# Side-chain substitutions in a minibinder against a Thermus thermophilus probable acetyltransferase

The target is a probable acetyltransferase (phosphonate metabolism protein) from Thermus thermophilus.

Target sequence: MPWPDPIVAPTARVRGSQLARYTCVGEESVLEESVLGDYSYVMERCFLQNAHLGRFVSVAAHVCLGAPEHPLDRPSTHHFTYRSAQYGLGEDGKAFFHWRGLQKVEVDHDVWIGHGAVVLAGVRIGRGAVVGAGSVVTRDVPPYRASGPTSPPWSTSSW

Starting binder sequence: MEEHIAALRRVAEETRSEQLAFDARVIIDALQRRDEENLPSLLNNAGRAAHSNSGEASRELRRLVEELRAL

Structure prediction before any mutation:
């Protein structure tokens, strides 16, 4: 094993990104402008754009981190004929590009992101949180709290 | 400790899950380096992975995580 150096699968594409020690990027995954903290793992066929992951983060397969919000008016046959502000052109173009520069996904330490989840740009996922498989996360997720009578979901066999 | 490392190697070799294999191998490395600081977090991570997967390797990893936590 080439540890503590990052392990990047041959078909993965890593661009403008920082990978810490004991990290892994699976086959066909794409990381752009992203950061993986120590011991963080991204399985195959993920897409990470401007995603900042802490330590011990587990990202299952087919996850998208940093998905843009849908365009306001995209379903028409010729949607490019609509107002330029909806596509980030004109005076709103500068604001749109600045807004995109602020649209990182923050994933704190010890987070688990389930298979096929989609996390929109700008979302913060708190320490220890679990994002369910196939979820679409549009708002911040609070830190997981283990101070109550319940244990973390993964620590019990009675799901 | 040698018994735990040997069992973790079997999990890593026998599982079809790249995630379980990764988790088993990183725990082996931490045990060999005596990394007391990071081991608890690695065990928590492996426990989540084992719970989310099915099969004999997953059950074996779960047992090993529980045993290692008790030490």

All structures and changes in binding described here are computational predictions, not measurements.

## S41H

Binder S41, in helix 3, rests against target F56. The first mutant models S41H, which appears to enhance binding greatly. The histidine keeps the F56 contact and adds a hydrogen bond to target D110, while binder D23 gains packing and a hydrogen bond with target Y41. An imidazole ring probably suits this site because it can serve an aromatic and an acidic neighbor at once. This mutant becomes the baseline, the design on which further substitutions are made.

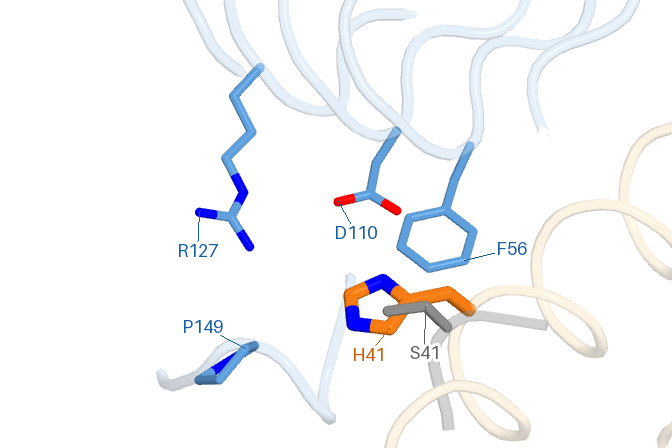
S41H beside target F56 and D110, with the old side chain in gray, the new one in orange and target residues in blue. Each close-up shows one of several predicted models, with close polar atoms joined by dashes; the discussion ignores those that don't recur across predictions.

## F22N

Binder F22, in helix 2, lies against target W3, C24 and Y41. With F22N in place, predicted binding is much weaker than for the baseline. Asparagine hardly reaches those residues. Binder D29 also loses contact with target W3, and binder N45 loses its hydrogen bond to the backbone of target F56. A short polar amide is probably poor cover for this largely nonpolar patch. The baseline stands.

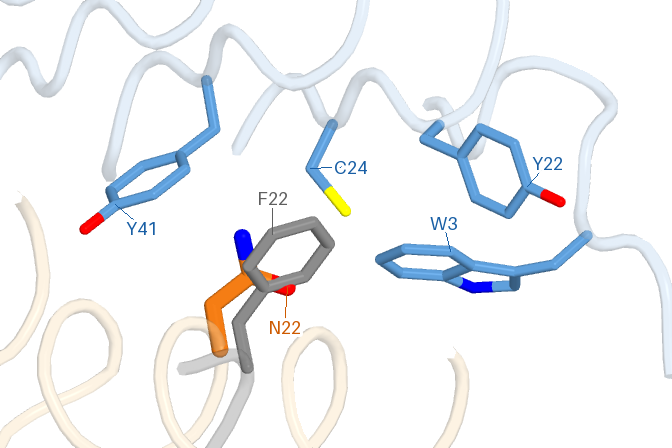
F22N among target W3, Y22, C24 and Y41.

## F22V+R25M

The same phenylalanine now changes together with binder R25, which lies a turn along helix 2 and touches target M1 and W3. What F22V+R25M does to computed binding is strengthen it. Valine meets target W3, Y41 and M43, and methionine keeps the partners of the arginine. Binder E18 gains contact with target M43, binder R33 packs against target Y22, and binder D35 hydrogen-bonds to target Y39, although binder D29 leaves target W3.

Position 22 seems able to do without a ring if it stays hydrophobic, but this mutant alone cannot divide the credit. Both substitutions enter the baseline.

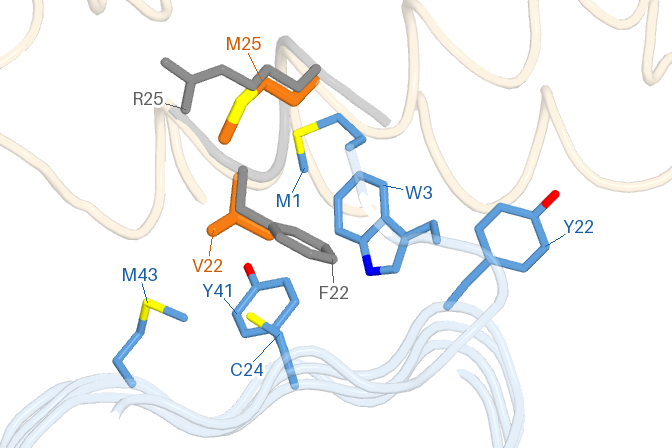
F22V+R25M with target M1, W3, C24, Y41 and M43.

## V22Y

Binder V22 touches target W3, Y41 and M43. The binder bearing V22Y is predicted to engage the target about as tightly as the baseline does. Tyrosine covers target W3, C24 and Y41 and hydrogen-bonds to the backbone of target Y22. Nearby, binder Q19 gives up target Y41 for a hydrogen bond to target S58, and binder E18 leaves target M43, while binder D29 and A49 gain contact with target W3 and W112, respectively. The gains and losses may cancel, and the baseline keeps valine.

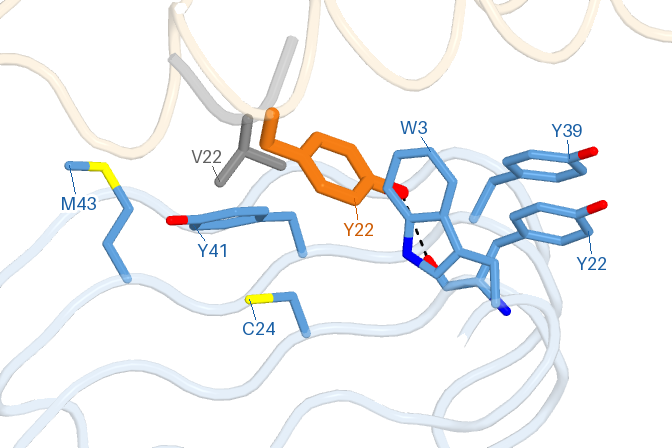
V22Y with target W3, Y22, C24, Y41 and M43.

## R33E+N38L

Binder R33, in helix 2, hydrogen-bonds to target Y22 and Y39, and binder N38, in helix 3, lies against target Y39 and F56. For predicted binding, R33E+N38L is very harmful. The mutant cannot be placed on the target with confidence, so its contacts are unknown. Reversing a charge and removing an amide may disrupt the polar interactions around the target tyrosines, but neither substitution can be singled out. Neither is kept.

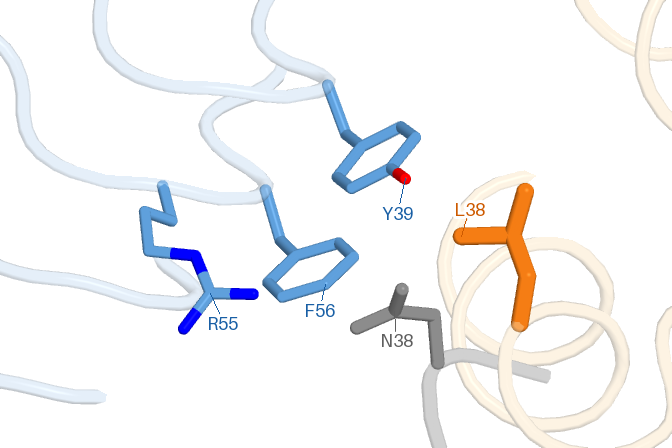
The N38L substitution of this pair, near target Y39, R55 and F56.

## M25R

Binder M25 contacts target M1 and W3. The change modeled here is its reversion, M25R, which appears to leave binding essentially unaffected. Arginine touches only target W3, and binder E18 loses target M43. Since either side chain serves at position 25, the earlier gain from F22V+R25M probably owes more to the valine. Methionine stays in the baseline.

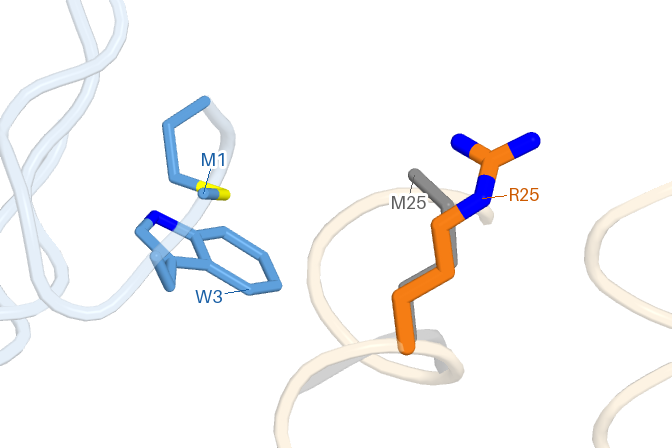
M25R beside target M1 and W3.

## Q19E

Binder Q19, in helix 2, hydrogen-bonds to target Y41 and lies against both that residue and target M43. With Q19E in place, computed binding is about the same as for the baseline. Glutamate preserves these interactions, adds a hydrogen bond to target W112 and touches target A60. The cost of partly burying a charge may offset the additions. Glutamine is retained.

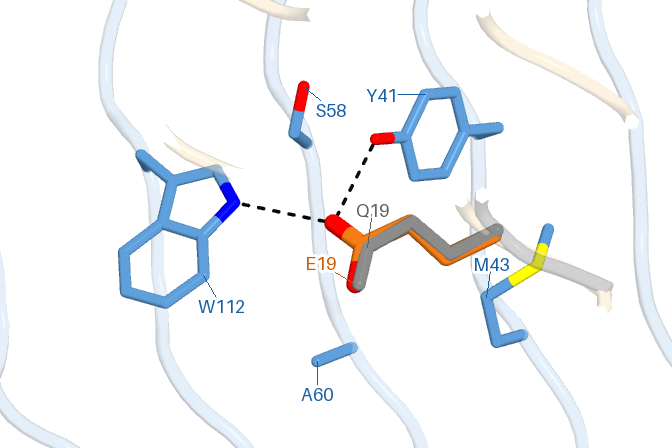
Q19E with target Y41, M43, A60 and W112.

## L42G+H51F

In helix 3, binder L42 sits against target Y39 and F56, while binder H51 only grazes target W159. The predicted effect of L42G+H51F is to weaken binding sharply. Glycine scarcely reaches target F56, and phenylalanine finds no lasting partner. Binder R33 also loses its hold on target Y22, as does binder E18 on target M43.

Glycine removes nonpolar bulk and tends to destabilize helices, which makes it the likelier cause, although the substitutions are not tested separately. The baseline is unchanged.

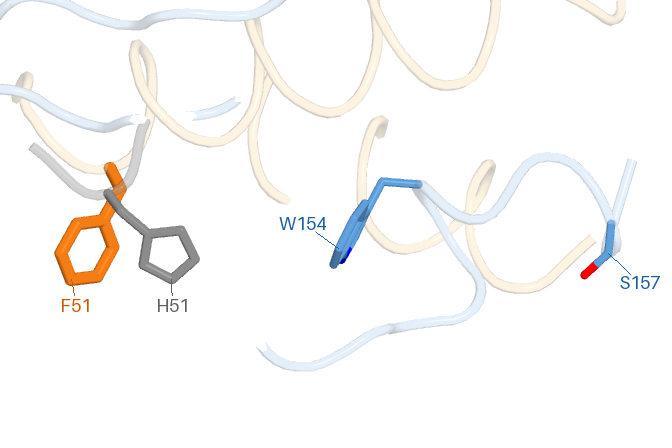
The H51F substitution of this pair, near target W154 and S157.

## E18M+D23S

In helix 2, binder E18 touches target M43, and binder D23 both packs against and hydrogen-bonds to target Y41. The binder bearing E18M+D23S is expected to engage the target far less tightly than the baseline does. Methionine contacts target G26 and M43, and binder R48 and A49 gain contact with target W154 and W112, respectively, but serine makes no persistent contact. It may be too short to reach target Y41, though a penalty from the methionine cannot be excluded. The pair is dropped.

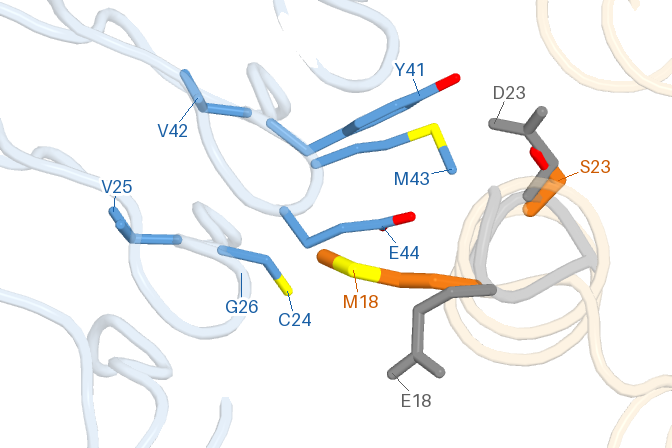
E18M+D23S with target G26, Y41, M43 and E44.

## V22I+R48N

Binder V22 touches target W3, Y41 and M43. Binder R48, in helix 3, lies along target W112 and hydrogen-bonds to the backbone of target D110. For modeled binding, V22I+R48N is of little consequence. Isoleucine adds target C24 to the contacts of valine, whereas asparagine keeps target W112 but lacks the backbone bond. Binder H41 gains packing with target D110, binder R33 loses packing with target Y22, and binder D35 loses its bond to target Y39. The substitutions may each be neutral or may offset one another, and neither is carried forward.

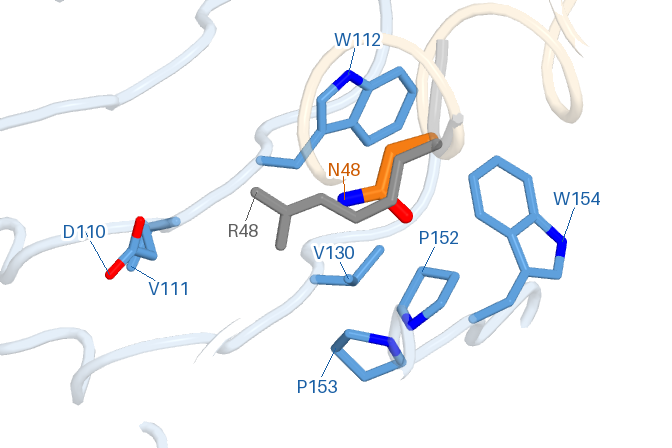
The R48N substitution of this pair, with target D110, W112 and W154.

## N38Y+H41Y

Binder N38 contacts target Y39 and F56, and binder H41 bridges target F56 and D110. Modeled together, N38Y+H41Y appears to impair binding severely. No reliable arrangement of the complex emerges, so contacts cannot explain the result. Bulky rings on adjacent turns of helix 3 might crowd target F56, and tyrosine may not reproduce the hydrogen bond of histidine. The baseline keeps N38 and H41.

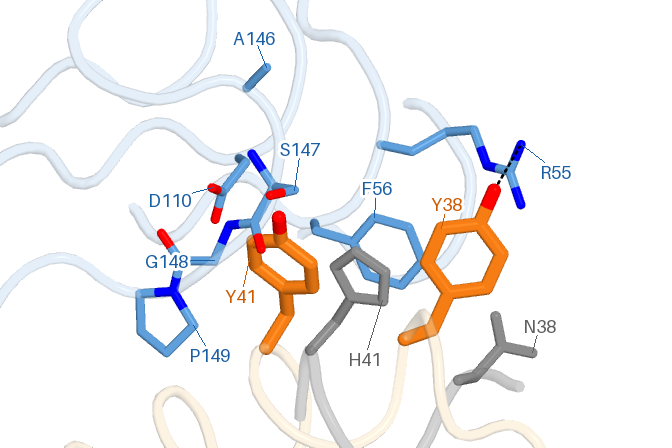
N38Y+H41Y near target R55, F56 and D110.

## R69L

Binder R69, in helix 4, has no consistent contact with the target in the baseline. With R69L in place, predicted binding is weaker. Leucine and binder R48 both gain contact with target W154, while binder E18 leaves target M43. These contacts do not explain the decline, since the same E18 contact also disappears in neutral mutants. Arginine stays.

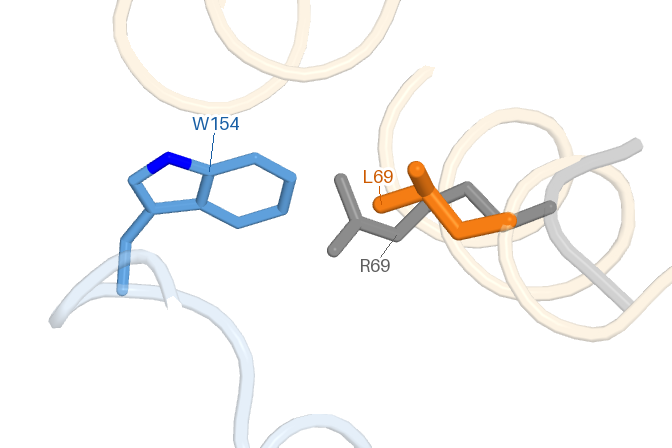
R69L beside target W154.

## D23N

Binder D23 lies against target Y41 and shares a hydrogen bond with it. What D23N does to predicted binding is strengthen it. Asparagine keeps both interactions. In addition, binder Q19 and A49 gain contact with target W112, and binder R48 hydrogen-bonds to the backbone of target G128. A neutral amide plausibly offers the reach of aspartate at a lower cost of shedding water. D23N joins the baseline.

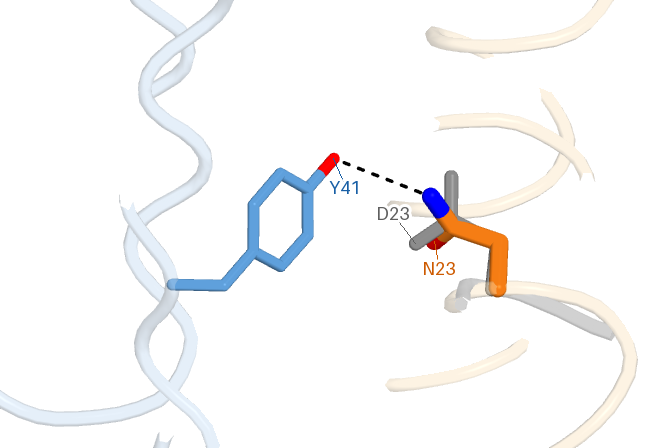
D23N beside target Y41.

## G47S

Binder G47, in helix 3, makes only glancing contact with target W154. The binder bearing G47S is computed to engage the target about as tightly as the baseline does. Serine finds no stable partner, which suggests that this position lies at the margin of the interface. The substitution is not adopted.

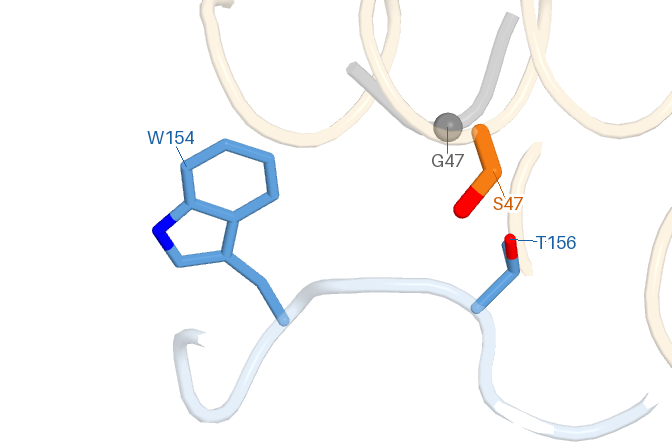
G47S near target W154 and T156.

## R69W

In the present baseline, binder R69 just brushes target W154. For predicted binding, R69W makes little difference. Tryptophan lies against target P152 and W154, yet, as with leucine, added nonpolar contact here brings no benefit, perhaps because the site is peripheral. The baseline again keeps arginine.

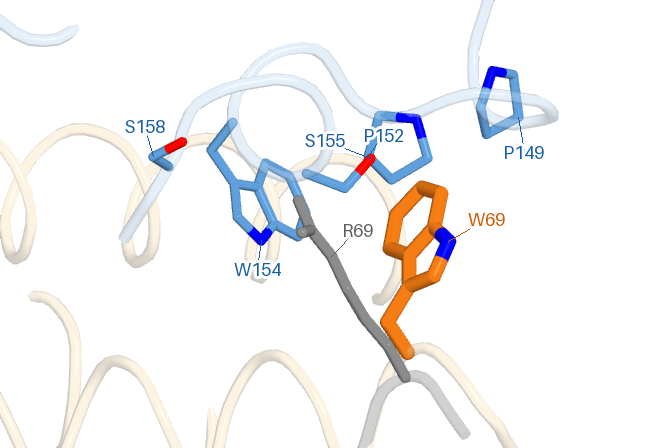
R69W near target P152 and W154.

## V22Y in the presence of N23

Binder V22 touches target W3 and Y41 in the baseline that now carries N23. Modeled in this setting, V22Y appears to enhance binding. The ring covers target W3, C24 and Y41, and the tyrosine hydrogen-bonds to the backbone of target Y39 as well as that of target Y22. Binder D29 regains target W3, and binder E18 leaves target M43.

Unlike in the earlier V22Y mutant, binder Q19 keeps its hold on target Y41. This and the added backbone bond may explain why a previously neutral substitution helps once D23N is present. V22Y is kept.

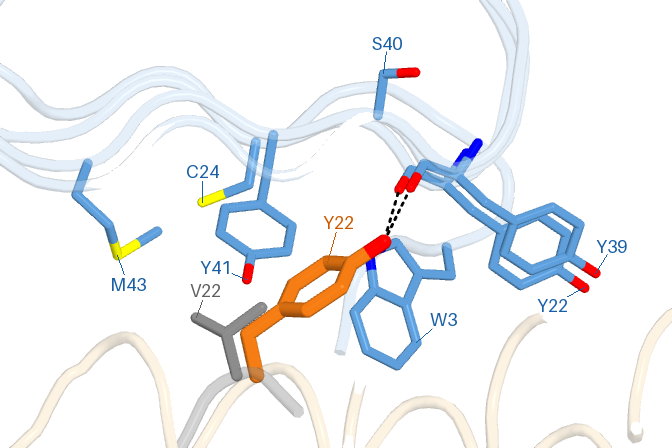
V22Y in the N23 binder, with target W3, Y22, C24, Y39 and Y41.

## S41H+V22Y+D23N+R25M and what the target favors

The best design overall differs from the start by F22Y+D23N+R25M+S41H, with position 22 reached by way of valine. It is predicted to bind far more strongly than the starting binder, and its interface is modeled with confidence.

Final binder sequence: MEEHIAALRRVAEETRSEQLAYNAMVIIDALQRRDEENLPHLLNNAGRAAHSNSGEASRELRRLVEELRAL

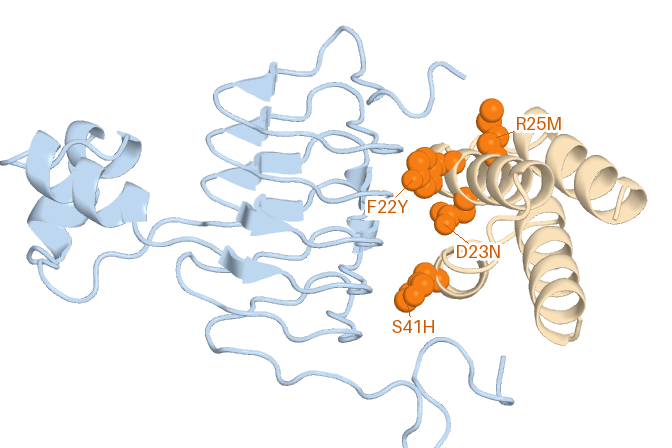
The final complex, with the target in pale blue, the binder in pale orange and the side chains that differ from the start as orange spheres.

The predictions favor a binder whose helices 2 and 3 cover the target's aromatic residues and supply hydrogen bonds around them. The clearest gain comes from histidine at binder position 41, spanning target F56 and D110. Position 22 favors a hydrophobic or aromatic side chain against target W3 and Y41. Tyrosine does best there when position 23 offers a neutral amide to target Y41.

The predictions also favor keeping binder R33, N38 and L42 around target Y22, Y39 and F56, although that evidence comes only from paired substitutions. Binder position 19 accepts glutamine or glutamate, position 25 methionine or arginine, and position 47 glycine or serine.

The computed results argue against a short polar residue such as asparagine at binder position 22, leucine at position 69, and the pairs R33E+N38L, L42G+H51F, E18M+D23S and N38Y+H41Y. Added contact alone is no guarantee of stronger predicted binding. The gains come from side chains matched in size and polarity to the surfaces around target Y41 and F56.